The starting design is a helical minibinder of 73 residues that rests its second and third helices against a DOMON-like domain-containing protein from Pseudomonadota.

Target: MTCWPLRPHPATPGTAVHRLDVSLADAPDGWRLSYRLVGALHALRLPAPAEHPGPTDGLWRHTCFEAFVGTAGHPRYREFNFSPSGDWAAYAFSAERQRDPAAPTGPAPRIACAHDARTLTLDVWLPADALPATGGLLGLSAVVETTDGTLSYWALAHPRAQPDFHHPAGWTARVPDNRRP

Starting design: MREEKIKEFFKKLFKEFYDEGYEVKDYRKIKKEAKKKFKEKFGMNDELEELFYDFFKDVGLEFFEALYEREKQ

The two are predicted to dock like this:
């Protein structure tokens, strides 16, 4: 199991969030991503659980957890968005910000979200082929909305002057080679 | 074309923000003001809001890098 802290972009400080980290672990049929946010949750706007969670566009407009998955030396990548509501999105890209809607995005992830006054945990179970077997790079990030409607952008690294999760220089985590189960 | 008009709108607006002395730390203020002016010129609905964010990000790449470079001087 590997764990990384996320940092707010300097232009969008997030004072209601004390800590945000993400871990990646093996799971029986794939991978488990776990996002953990510690802070003043009453000051955050969290999407309510969806009655019928499913694929949904525009999740990043509200509190949302994200993973960008690429392979070193290749322009193609995938973006996953995971909402506290249980809604999700998966997108394929042929190059930076070049959507490839014909490319398959794989089976739906399973999402579980729980929180109390101080801690939110969002667990995501991804199938084995959601991450590359070798040479995999991860960009891990989050958008956090406060009750006044402002957003802060959190990521492993912030390579540009504006928040930019699509820039591969920010995908500083590595997918373990050769899955172990 | 509507997309060319939106692109030109952002180029002009960001030049004005640059000339007014905005800094990278003003990201939220810039985005809020840009959205206000976009709504005044084009209106707002779900489609237009999506176009706002797409163009703000795309045209904004050069603008925010220019702010960053000016601030280093």
């Amino acid at each position: 199991m590997t764990c990384w802290p996320l940092r707010p972009h300097p232009a969008t400080p997030g004072t209601a969030v004390h800590r945000l980290d993400v871990s990646l672990a093996d799971a029986p049929d794939g991978w488990r991503l776990s996002y953990r946010l510690v802070g003043a949750l009453h000051a955050l706007r969290l999407p309510a659980p969806a009655e019928h969670p499913g694929p949904t566009d525009g999740l990043w407009r509200h509190t949302c957890f994200e993973a960008f998955v690429g392979t070193a030396g290749h322009p193609r990548y995938r973006e996953f968005n995971f909402s506290p509501s249980g809604d999700w999105a998966a997108y394929a890209f042929s190059a930076e910000r070049q959507r490839d809607p014909a490319a398959p995005t794989g089976p739906a992830p399973r999402i579980a979200c729980a929180h109390d006054a101080r801690t939110l945990t969002l667990d995501v179970w991804l199938p084995a082929d959601a991450l590359p077997a070798t040479g995999g790079l991860l960009g891990l990030s989050a958008v956090v909305e406060t009750t006044d409607g402002t957003l802060s952008y959190w990521a492993l690294a912030h390579p540009r002057a504006q928040p930019d999760f699509h820039h591969p220089a920010g995908w500083t985590a590595r997918v373990p080679d050769n899955r172990r189960p | 074309m509507r997309e060319e008009k939106i692109k030109e709108f952002f180029k002009k607006l960001f030049k004005e923000f640059y000339d007014e002395g905005y800094e990278v730390k003003d990201y939220r203020k810039i985005k809020k003001e840009a959205k206000k002016k976009f709504k005044e010129k084009f209106g707002m609905n779900d489609e237009l809001e999506e176009l706002f964010y797409d163009f703000f990000k795309d045209v904004g790449l050069e603008f925010f890098e220019a702010l960053y470079e000016r601030e280093k001087q």

All structures and outcomes here are computed predictions, not experimental measurements.

On helix 2, binder Y27 lies against target A11, T12, Q162 and P163, while binder R28 and K31 supply hydrogen bonds. Along helix 3, binder E49 forms a salt bridge with target R61, and binder Y53 meets target W60. Binder K57, L61, F64, E65 and Y68 line the target's R160–Q162 loop, as does V24 from a binder loop. Each mutant is compared with the reference, the best design so far.

R28Q+F64V is predicted to impair binding severely. In the reference, R28 touches target T12 and hydrogen-bonds to the backbone of target P13 and L151, while F64 rests on target Q162. Both replacements shorten a contacting side chain, but the mutant cannot be placed reliably, and neither can be blamed alone.

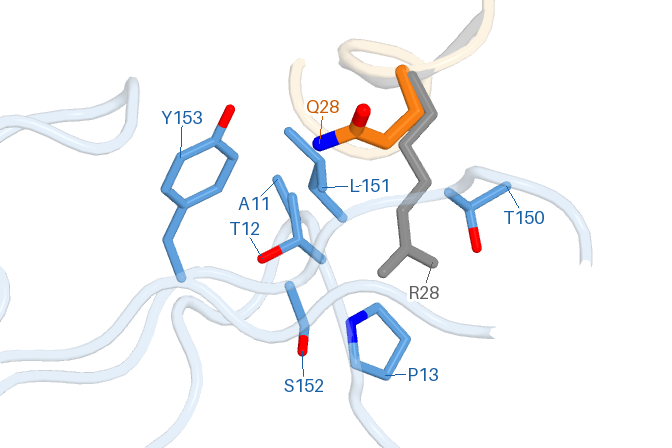
R28Q overlaid on the reference pose, with the old side chain gray, the new one orange, and target residues including T12, P13 and L151 blue. Dashes in these pictures mark polar contacts in a single prediction; some don't hold up in repeat predictions, and the text doesn't count them.

R28L underperforms in silico. Leucine touches target T12 and L151 but cannot donate arginine's hydrogen bonds to the backbone, and binder Y27 loses contact with target T12. Nonpolar contact seems an inadequate substitute here.

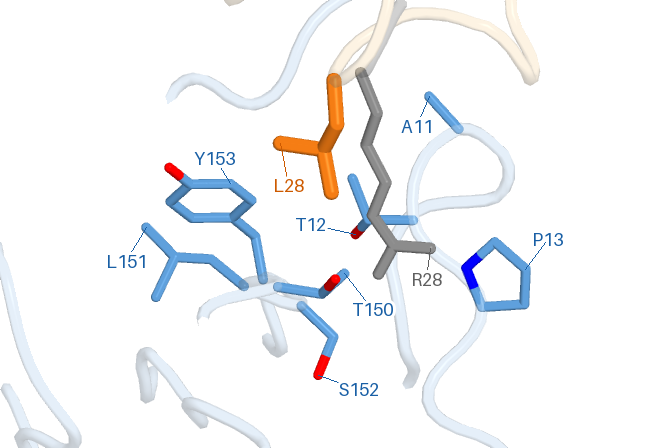
R28L beside target T12, P13 and L151.

For K25A+F64Y, the predicted effect is negative. K25, in a binder loop, only grazes target A11, while tyrosine adds a hydroxyl to the ring that meets target Q162. No dependable pose emerges, so the contacts leave the cause open.

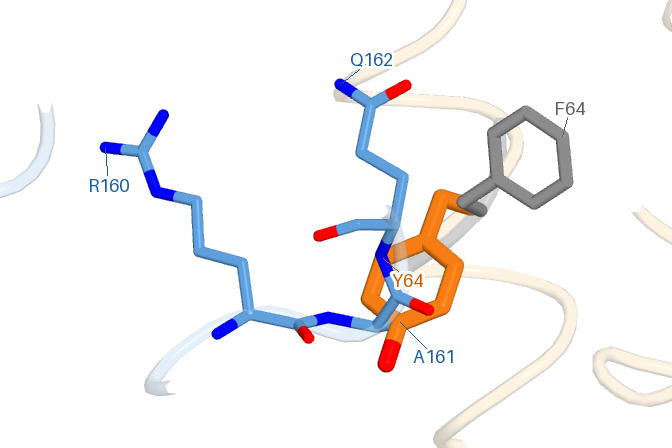
F64Y superimposed on the reference pose, near target R160, A161 and Q162.

G60L ranks far lower. This helix 3 glycine just brushes target Q162, and the mutant's placement is uncertain. Having no side chain, glycine probably lets the helix approach the target loop more closely than leucine allows.

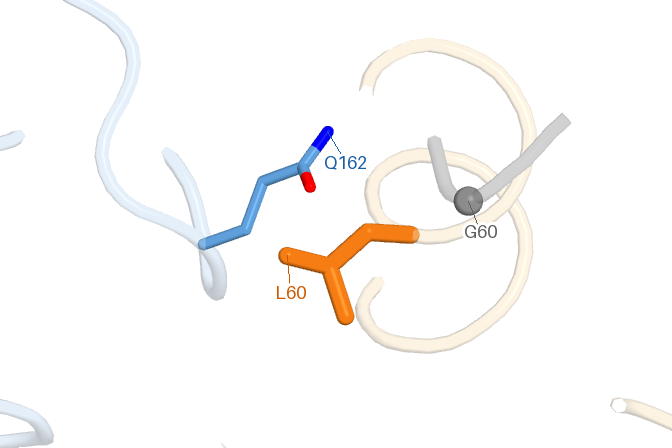
G60L laid onto the reference pose next to target Q162.

E65I+Y68V is predicted to diminish binding sharply. E65 hydrogen-bonds to the backbone of target A161, and Y68 leans on the same residue. Isoleucine cannot make that bond and valine has less reach, but without a trustworthy pose either explanation is tentative.

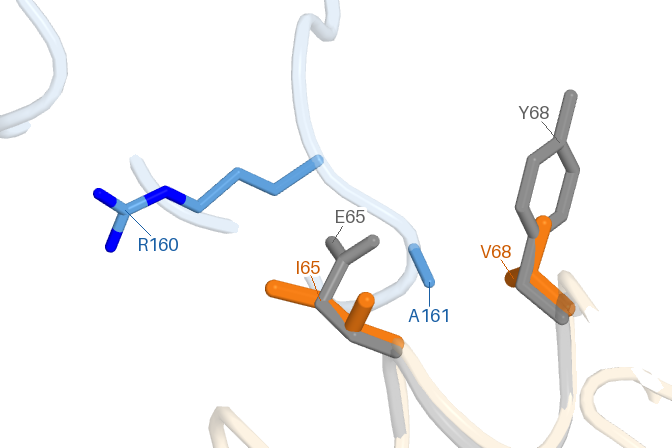
E65I+Y68V overlaid on the reference pose by target R160 and A161.

L61I is predicted to boost binding greatly and becomes the reference. Leucine on helix 3 touches target R160 and Q162; isoleucine keeps only R160, while binder F64 gains contact with target A161. Branching closer to the backbone may let the helix settle better against this loop, suggesting that shape matters even when size is unchanged.

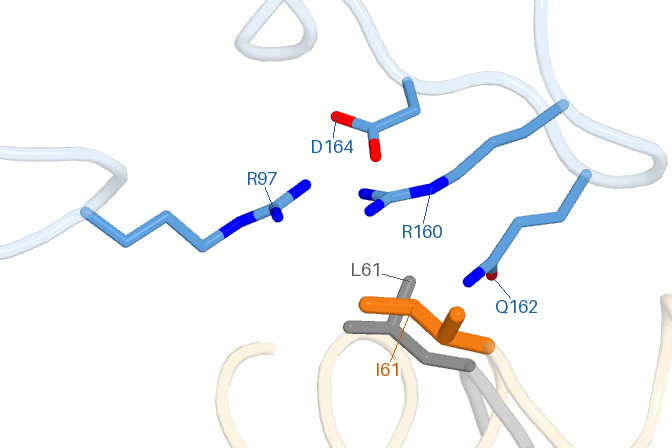
L61I among target R97, R160, Q162 and D164.

With K31A, the predicted effect is strongly negative. Lysine reaches from helix 2 to hydrogen-bond with Y153 on a target strand, whereas alanine makes no lasting contact. As the only replacement, it points to that polar link as an important anchor.

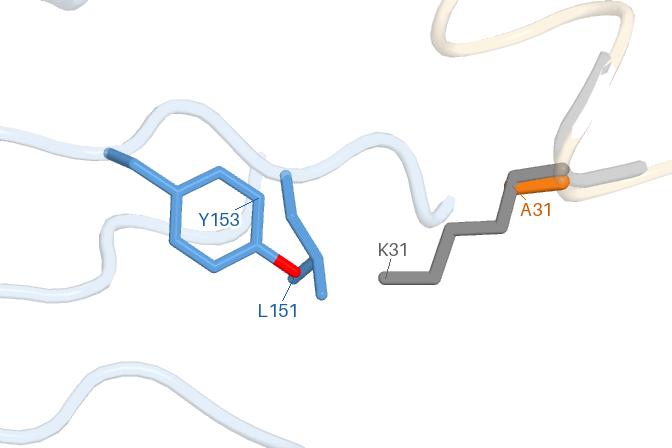
K31A facing target L151 and Y153.

K57H+Y68K outperforms the reference in silico, and both replacements are carried forward with L61I. K57 bonds to target Q162 through its backbone, and in the starting design its positive charge lies near target R97. Histidine keeps the backbone bond and nestles against target R97, Q162 and D164, hydrogen-bonding to each. Being mostly neutral, it may also ease repulsion. K68 touches target A161 as tyrosine did. The contacts suggest histidine contributes more, but no mutant isolates it.

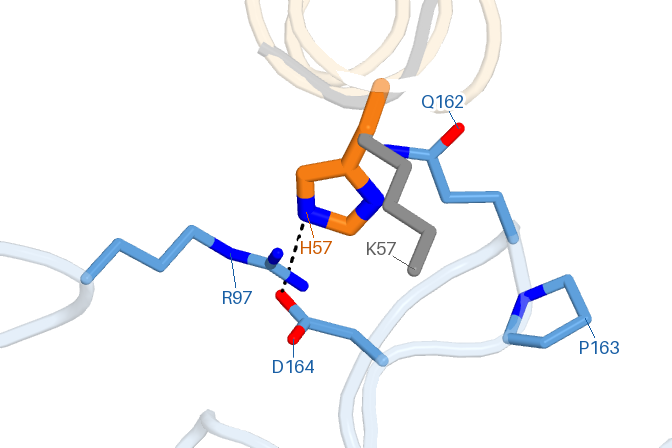
K57H with target R97, Q162, P163 and D164.

E49Q+I61W ranks lower. By now binder E49 only skims target R61, and glutamine does likewise. Tryptophan retains isoleucine's contact with target R160, but binder H57 no longer sits snugly on target Q162. The bulky ring may disturb the fit, though the lost charge could also matter.

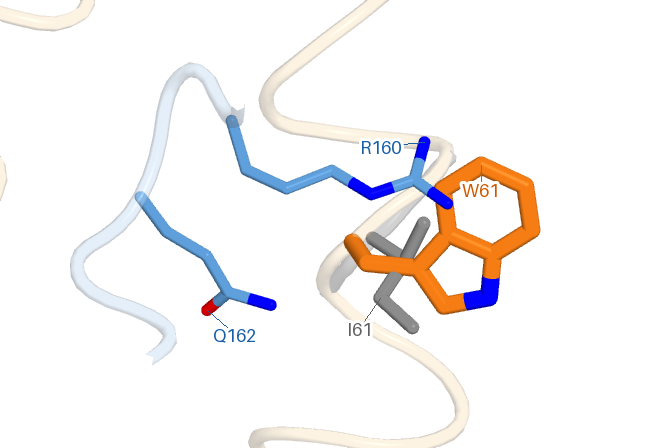
I61W near target R160 and Q162.

R28N+G60F underperforms badly in silico and yields no reliable pose. Asparagine is probably too short for arginine's bonds to the target backbone, and phenylalanine adds bulk where glycine approaches target Q162. Both readings agree with the earlier single replacements.

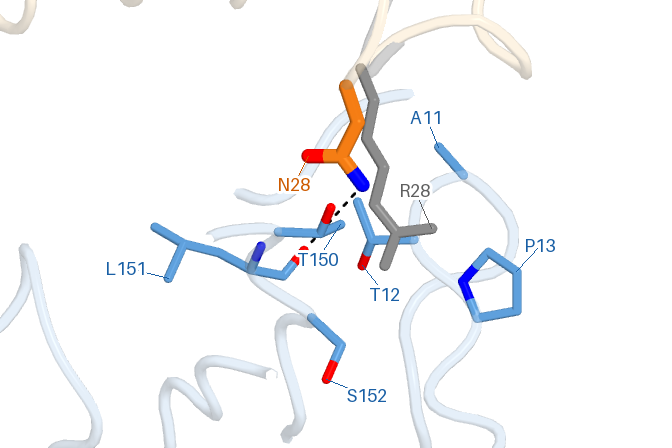
R28N with target T12, P13 and L151.

K68R leaves predicted binding about unchanged, so the reference keeps lysine. Arginine still touches target A161 and adds a hydrogen bond to the backbone of target P159, while binder H57 loses its close fit against target Q162. Gain and loss may cancel.

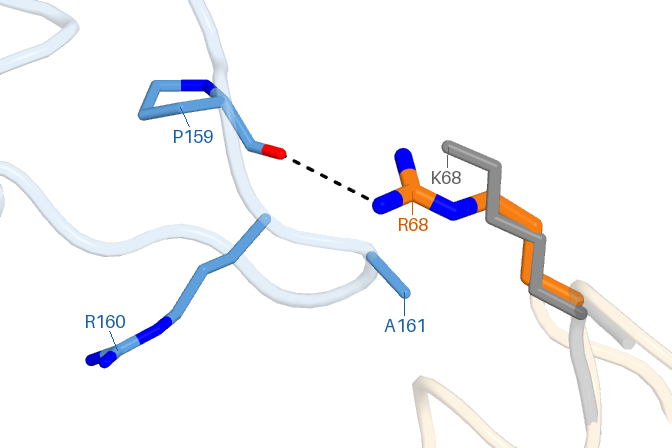
K68R alongside target P159, R160 and A161.

K31W+Y53V is predicted to impair binding. Tryptophan gives up the hydrogen bond to target Y153 and finds no stable partner. Valine, like tyrosine before it, meets target W60, while binder H57 fits less closely against target Q162. The missing bond echoes K31A, although valine's share is unknown.

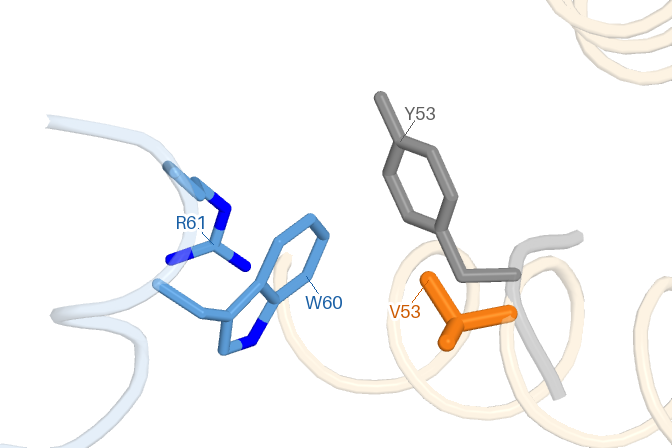
Y53V next to target W60 and R61.

The predicted effect of H57Y+G60F is heavily negative, with no credible placement on the target. Tyrosine may be too large for histidine's niche among target R97, Q162 and D164. Yet every mutant that enlarges binder G60 ranks far lower, so phenylalanine alone might suffice.

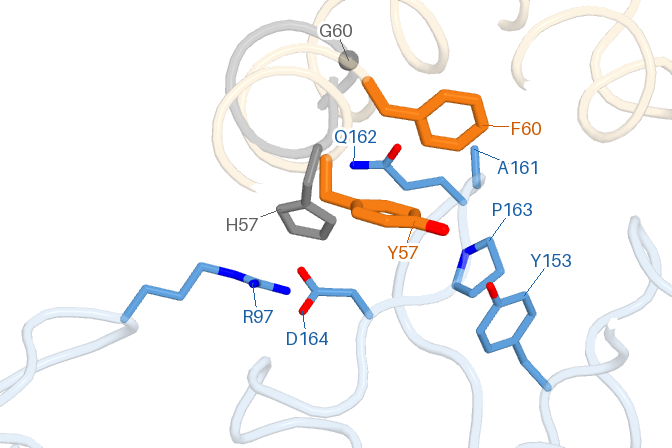
H57Y+G60F superimposed on the reference pose, near target R97, Q162 and D164.

R28K is predicted to diminish binding. Lysine keeps the charge and the contact with target T12, but bonds to target T150 instead of the P13 and L151 backbone. Binder V24 and H57 also lose close contact with target A161 and Q162, respectively. Arginine's forked guanidinium group apparently bridges the site in a way charge alone cannot.

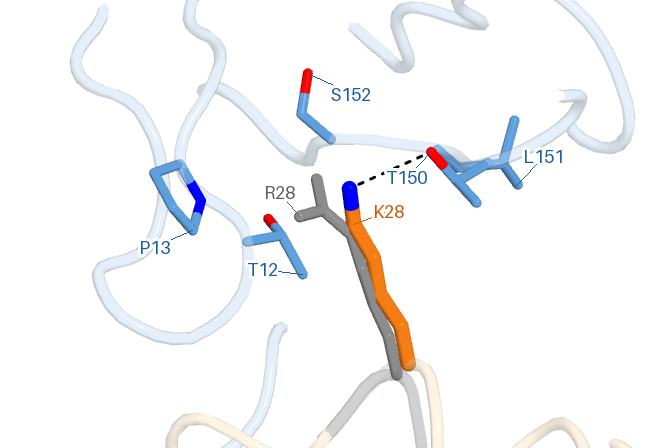
R28K among target T12, P13, T150 and L151.

Y27I ranks far below the reference. Tyrosine spans target A11 and T12 in one loop and Q162 and P163 in another; isoleucine meets target P13 and T15 instead, and the binder shifts. Binder K31 loses its bond to target Y153, and binder V24 and H57 loosen from target A161 and Q162. The broad ring thus seems to hold the interface in register.

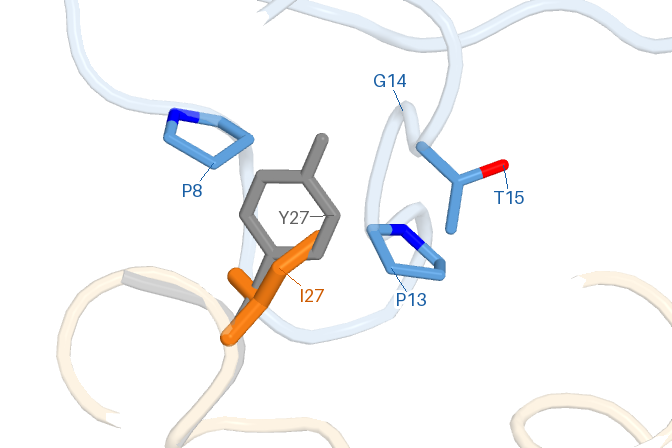
Y27I with the old binder laid onto the new pose, near target P13, G14 and T15.

The best design overall is L61I+K57H+Y68K, which ranks far higher than the start and has a confidently predicted interface.

Final design: MREEKIKEFFKKLFKEFYDEGYEVKDYRKIKKEAKKKFKEKFGMNDELEELFYDFFHDVGIEFFEALKEREKQ

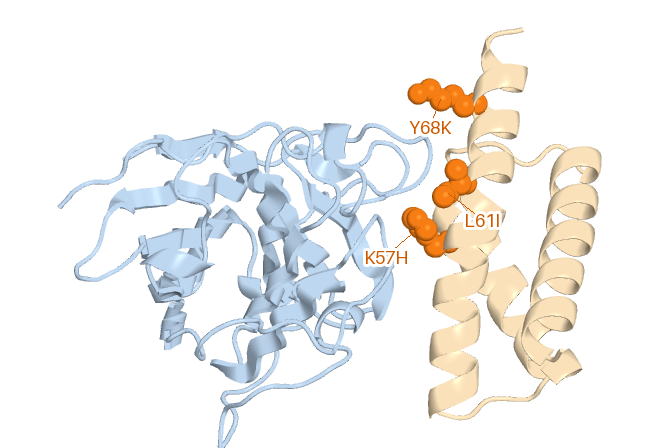
The final complex, with the target pale blue, the binder pale orange, and the side chains from K57H, L61I and Y68K as orange spheres.

Against this target, the predictions favor a binder that embraces the target's R160–D164 loop while anchoring beside it. On helix 2, they favor an aromatic Y27 spanning the loops, arginine at 28 for bonds to the target backbone, and lysine at 31 to reach target Y153. On helix 3, they favor glycine at 60 and isoleucine at 61, and probably histidine at 57 for the polar patch around target R97 and D164. Binder Y53, F64 and E65 are sensible to retain, though they were changed only in combination, and position 68 accepts lysine or arginine. The changes to avoid, by these predictions, are bulk at binder position 60 and possibly 61, removal of the ring at 27, and side chains that give up the hydrogen bonds made by R28 and K31.